User: The target is the ENTH domain of the putative clathrin assembly protein At1g14910 from Arabidopsis thaliana.

Target sequence: RVNSDYAELDVAIVKATNHVECPPKDRHLRKIFLATSAIRPRADVAYCIHALSRRLHKTRNWTVALKALLVIHRLLRDGDPTFREELLNFSQKGRIMQISNFKDDSSPVAWDCSGWVRTYALFLEERLECFRVLKYDI

Starting nanobody, numbered sequentially along the chain: EVQLVESGGGLVQPGGSLTLSCAASGFTVSDLITAWYRQAPGKKRELVAYIDLDGGILYMKSVKGRFTISRDNAKNSVYLQMNSLRAEDTAVYYCAALDISSIRNYWGQGTLVTVSS

The two are predicted to dock like this:
Amino acid sequence: RVNSDYAELDVAIVKATNHVECPPKDRHLRKIFLATSAIRPRADVAYCIHALSRRLHKTRNWTVALKALLVIHRLLRDGDPTFREELLNFSQKGRIMQISNFKDDSSPVAWDCSGWVRTYALFLEERLECFRVLKYDI
Amino acid sequence: EVQLVESGGGLVQPGGSLTLSCAASGFTVSDLITAWYRQAPGKKRELVAYIDLDGGILYMKSVKGRFTISRDNAKNSVYLQMNSLRAEDTAVYYCAALDISSIRNYWGQGTLVTVSS
Repeated sequence: RVNSDYAELDVAIVKATNHVECPPKDRHLRKIFLATSAIRPRADVAYCIHALSRRLHKTRNWTVALKALLVIHRLLRDGDPTFREELLNFSQKGRIMQISNFKDDSSPVAWDCSGWVRTYALFLEERLECFRVLKYDI
Repeated sequence: EVQLVESGGGLVQPGGSLTLSCAASGFTVSDLITAWYRQAPGKKRELVAYIDLDGGILYMKSVKGRFTISRDNAKNSVYLQMNSLRAEDTAVYYCAALDISSIRNYWGQGTLVTVSS
């Protein structure tokens, strides 16, 4: 954390994607939604995408990874088009949710959950590609 | 207690069809992200088809156009319709589910599909 303008967002992202086996809490999601709304500078939206990507790629915990994907999914489904546009721009430099090598080998249950993390990430990448195709076809 | 029970596997000739069923108990199936995976002998378990809470669907490339995943909320079940079956489709097929309200996953015990003449 190097900027007080993003300190509240960073905390919301960490709390929304913590190790607790329950879905991201609405109060943390709301802060993330507000930070990525259409009235926010594109730099704020890009910061959020980078923070979520970093969280997703650095974790070895299946719950943290899954919840990061759930946050991205909620932003794509329920967020402003600005988030989707920035995510598409970001993904042209590399796949943000490319985690085909993700493994949580801390237990047999975590290993099975790693399969779901990889599957869900693949699903979201395919949905993002669908948005790109529709944009170019329209 | 959550259970996923697969059925419908069997022996079928190349080009044939089978319908796999996955009956869920202990959950309402519409509250689950569900998928079919398969494991061929000597291979790793791989995704076949996936259906999300809102009905979004993903297929692996080798089955796209031949297999159809569907969900029937009235029967609390998920199905995999398999058409134009090939020898490479021979595997144990597993129904799997993720309950995002509890961040827990579930697996069935599997049903064998053998495609051979």

Model: All structures and binding effects described here are computed predictions rather than experimental measurements.

User: Is the binder replacement I57T deleterious to binding of the target?

Model: No, it is predicted to be neutral. In CDR2, isoleucine and the smaller, polar threonine both only graze target F123, so the exchange probably matters little. A few packing contacts disappear elsewhere, and the starting design remains the parent sequence.

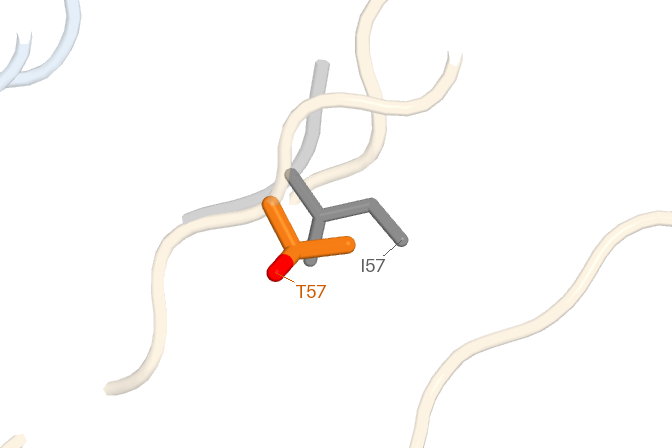
I57T, with no target residue near enough to draw; close-ups show old side chains in gray, new ones in orange and target residues in blue. Each close-up shows one of several predicted models, with close polar atoms joined by dashes; the discussion ignores those that don't recur across predictions.

User: Tell me whether the I103A variant gains or loses affinity for the target.

Model: It loses a great deal of predicted affinity and is dropped. Binder I103, in CDR3, nestles against target E21, C22, P23, W62 and L66. With alanine there is no reliable binding arrangement, which suggests that a methyl group is too small to cover this patch.

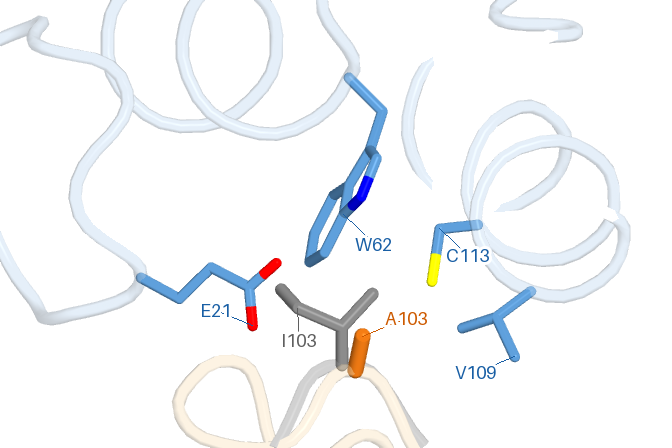
I103A, with the old binder overlaid on the new pose, near target E21, W62, V109 and C113.

User: Would I33R with S102A leave the binder binding any differently from the parent sequence?

Model: No, essentially no differently in the predictions. In CDR1, arginine trades isoleucine's contact with target W116 for packing and a hydrogen bond with target Y120. Binder position 102 only brushes target E21 either way. Binder N105 and W107 add contacts with target C113 and D112, respectively, but the pair brings no net benefit and is not kept.

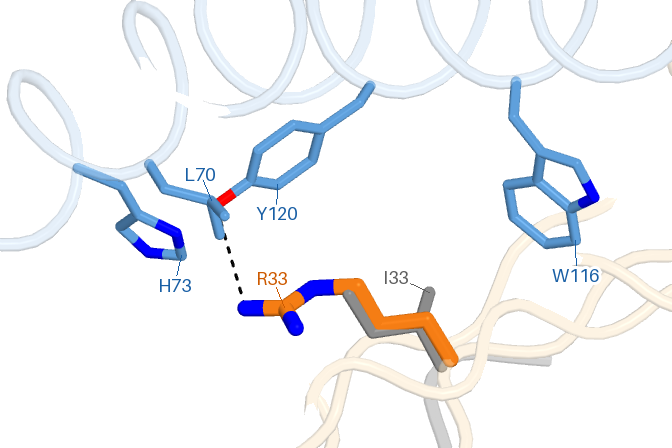
I33R near target L70, H73, W116 and Y120.

User: Does the binder bind the target better with L98M?

Model: No, it is predicted to bind far worse, so leucine stays. Binder L98, in CDR3, rests against target L66 and W116, whereas the methionine variant cannot be placed with confidence. Both residues are hydrophobic, so leucine's branched shape may be what counts.

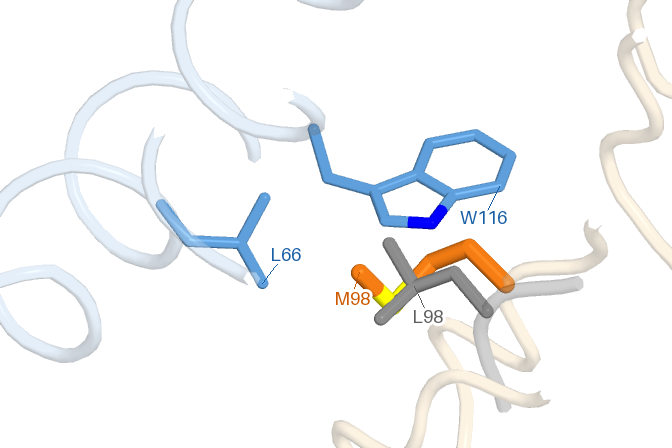
L98M beside target L66 and W116.

User: Where does the G56S variant land relative to the parent sequence?

Model: Above it in predicted binding. Glycine in CDR2 hardly reaches target F123, while serine packs against that ring and hydrogen-bonds to target R127. A small hydroxyl side chain seems well suited to this meeting of aromatic and charged surfaces. Binder M60 also gains contact with target L122, and G56S joins the parent sequence.

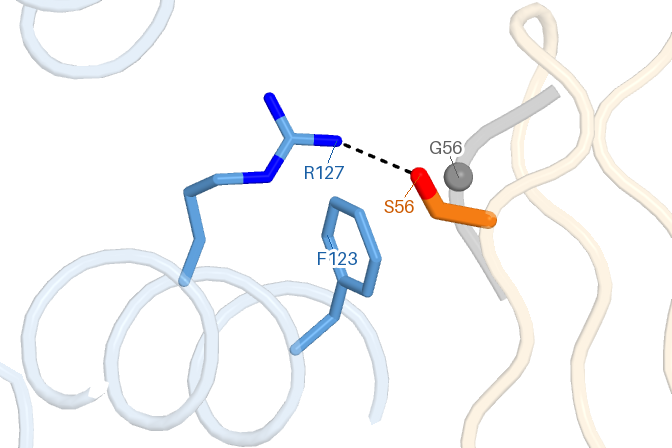
G56S beside target F123 and R127.

User: Is S56G with N105P deleterious to binding?

Model: Yes, the pair is predicted to be deleterious. Returning to glycine gives up the packing against target F123 and the hydrogen bond to R127. In CDR3, proline contacts target C113 where asparagine contacts W116. Binder I33 and Y50 also lose target W116, although binder Y37 gains it. This trial cannot divide the blame, and neither replacement is kept.

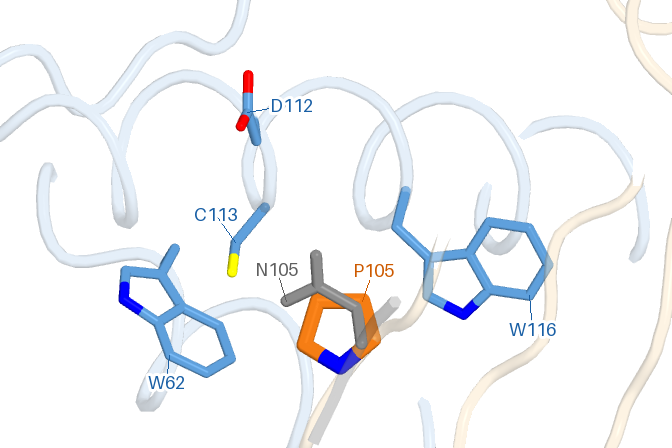
N105P near target W62, D112, C113 and W116.

User: Does the S101E variant gain or lose affinity?

Model: It loses predicted affinity and is set aside. Either residue at this CDR3 position only skims target P23. Elsewhere, binder S56 loses its hydrogen bond to target R127, which forms a salt bridge with binder D52, and binder I103 loses target L66. The cost may therefore be indirect.

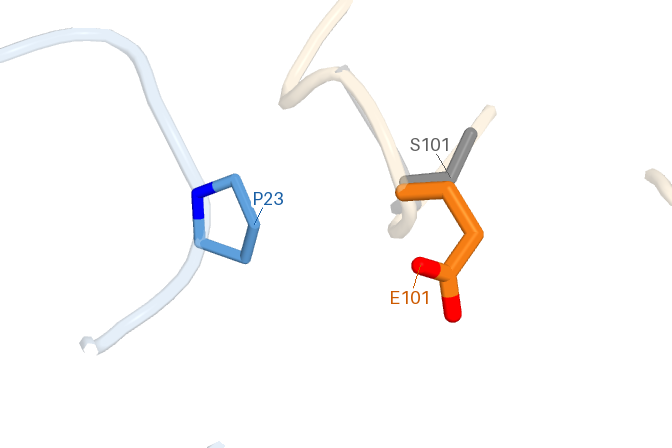
S101E near target P23.

User: Would V29F with T34M make the binder bind any differently?

Model: Yes, it is expected to bind far more weakly, and both are discarded. In CDR1, V29 has no consistent target contact and T34 only grazes target W116, yet the variant has no dependable bound position. The contacts do not explain this, though larger side chains might distort the loop.

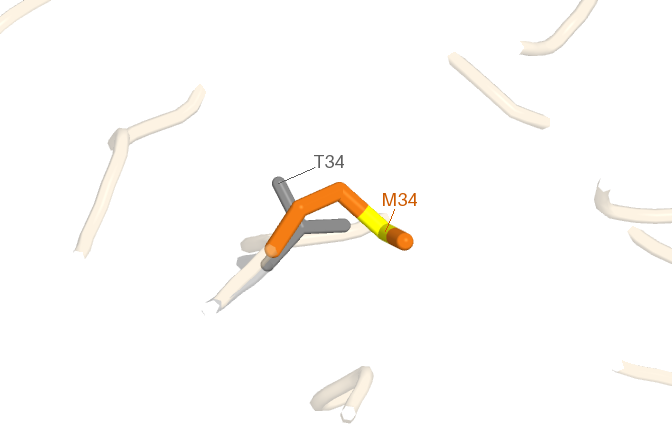
T34M, with the old binder overlaid on the new pose and no target residue close enough to draw.

User: Does the binder bind better with I33Q?

Model: Yes, far better by prediction. In the current parent sequence, isoleucine lies against target W116 and Y120. Glutamine keeps both contacts and adds a hydrogen bond to W116, plausibly because it combines a short hydrocarbon stem with a polar amide tip. Target W116 also gains binder Y37 and loses binder N105, so the hydrogen bond may be only part of the benefit. I33Q is carried forward.

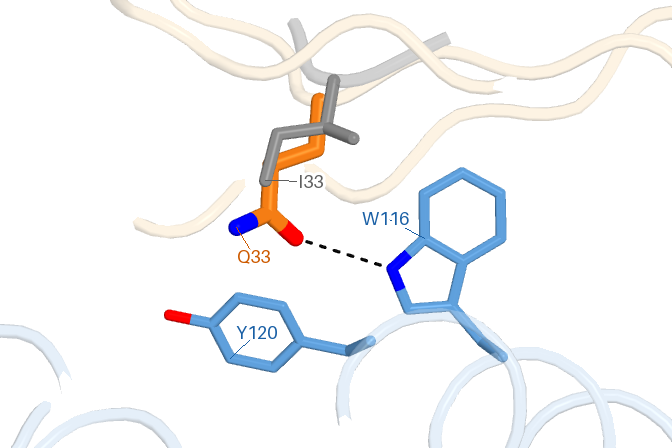
I33Q beside target W116 and Y120.

User: Where does T34M alone land relative to the parent sequence?

Model: On par in predicted binding, so threonine stays. Methionine, like threonine, scarcely meets target W116. Among the shifts elsewhere, binder R104 gains a salt bridge to target E21 and binder Q33 loses target Y120. This points toward V29F as the trouble in the earlier pair, although the parent sequence differs between the trials.

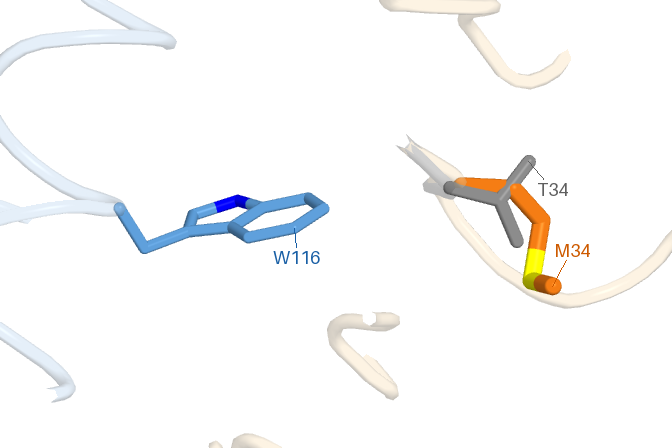
T34M near target W116.

User: Is A35V deleterious to binding?

Model: Yes, it is predicted to be severely deleterious, and alanine stays. Valine touches target W116 just as alanine does, but binder Q33, Y37 and Y50 all lose their packing against that tryptophan. Two extra methyl groups probably crowd the ring away from its other partners.

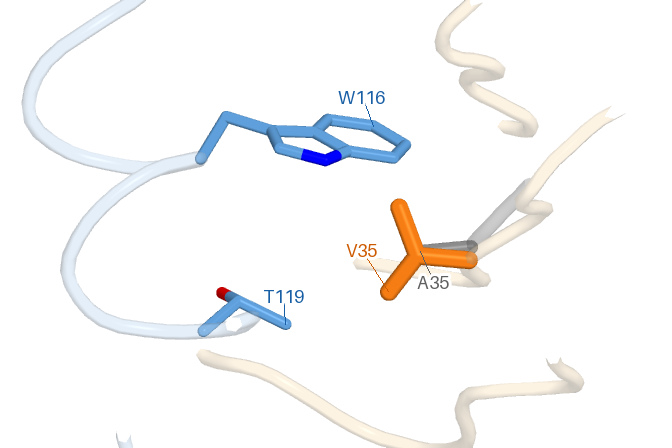
A35V beside target W116 and T119.

User: Tell me whether N105P alone gains or loses affinity.

Model: It gains a little predicted affinity and enters the parent sequence. Asparagine here contacts only target C113, while proline's nonpolar ring reaches W62 and W116 too. Binder R104 gains a salt bridge to target E21, though binder Q33 loses its hydrogen bond to target W116 and its contact with Y120. The earlier loss with proline may thus reflect S56G or the different residue at binder position 33.

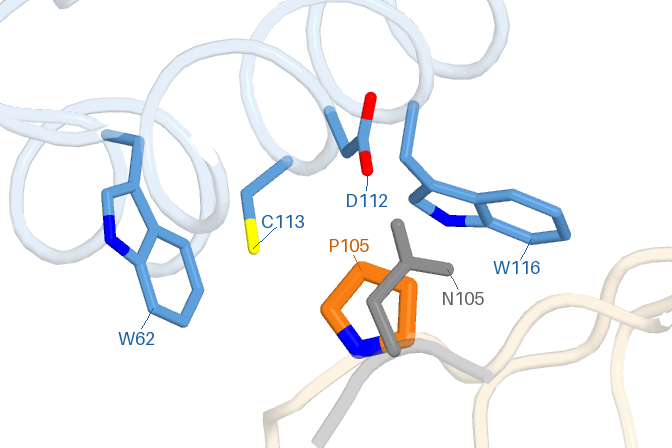
N105P beside target W62, D112, C113 and W116.

User: Would Q33K leave the binder binding any differently from the parent sequence?

Model: Yes, slightly more weakly as modelled, so glutamine stays. Lysine keeps the contact with target W116 and adds Y120. However, binder Y37 loses target W116, binder P105 loses target W62, and binder R45 loses its salt bridge to target D112. Positive charge alone is a doubtful explanation, since the trial containing I33R comes out even.

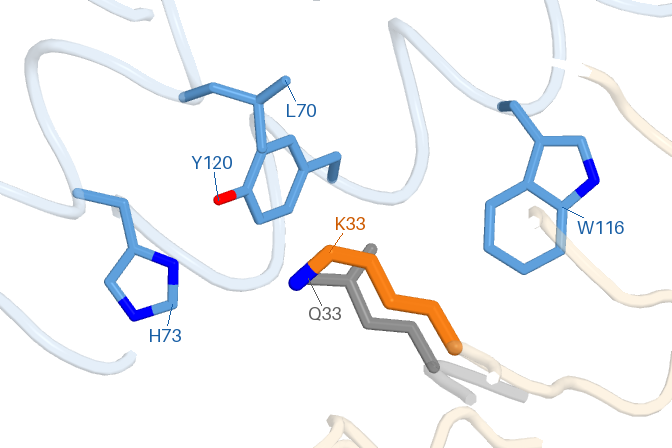
Q33K near target L70, H73, W116 and Y120.

User: Does the binder bind better with S102R and P105L?

Model: Yes, predicted binding is better, and both are kept. Arginine, like serine, only brushes target E21. Leucine retains proline's contacts with target C113 and W116 and exchanges W62 for D112. Binder Q33 regains its hydrogen bond to target W116, while binder R104 loses its salt bridge and binder W107 loses target D112. Leucine is the more engaged of the two, but neither replacement is tested alone.

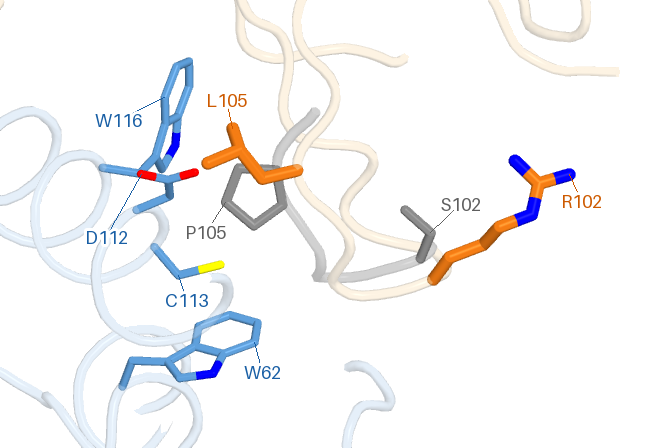
P105L and S102R, with target W62, D112, C113 and W116.

User: Where does the variant with Q33N and S101E land?

Model: On par with the parent sequence in predicted binding, so neither is adopted. The shorter asparagine still lies against target W116 but lacks glutamine's hydrogen bond. Glutamate grazes target C22 as well as P23, and binder K44 comes near the like-charged target K103. The contacts do not explain why this pair is tolerated when S101E alone hurts an earlier parent sequence.

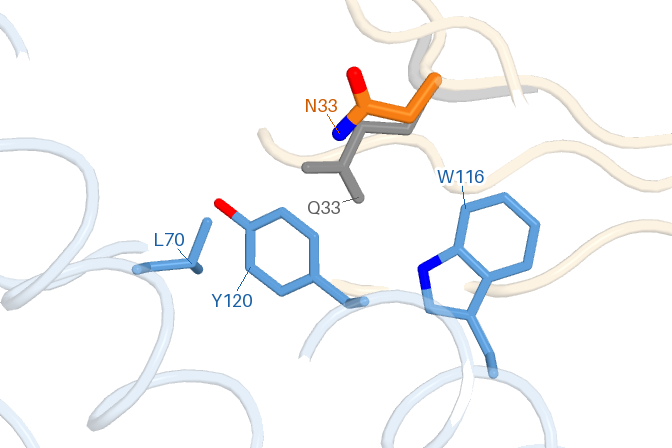
Q33N near target L70, W116 and Y120.

User: Which design is best overall?

Model: The one carrying I33Q, G56S, S102R and N105L. It has a confidently modelled interface and is predicted to bind far better than the start.

Final sequence: EVQLVESGGGLVQPGGSLTLSCAASGFTVSDLQTAWYRQAPGKKRELVAYIDLDGSILYMKSVKGRFTISRDNAKNSVYLQMNSLRAEDTAVYYCAALDISRIRLYWGQGTLVTVSS

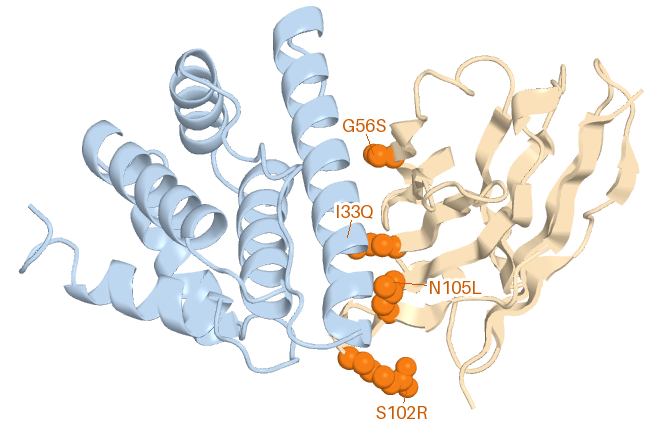
The final complex, with the target pale blue, the binder pale orange and side chains that differ from the start as orange spheres.

User: What does this target want from a binder?

Model: The predictions favor a close fit around target W116, supplied by binder Q33, A35, Y37, Y50, A96, L98 and L105. That means an amide at 33, a very small side chain at 35, leucine at 98 and probably a nonpolar residue at 105. On either side, they favor a bulky hydrophobic residue at binder 103, against target W62 and the E21 to P23 loop, and a small hydrogen-bonding one at binder 56, facing target F123 and R127.

They disfavor enlarging binder A35, trimming I103 or putting methionine at 98. More tentatively, they argue against phenylalanine at 29, lysine at 33 and glutamate at 101.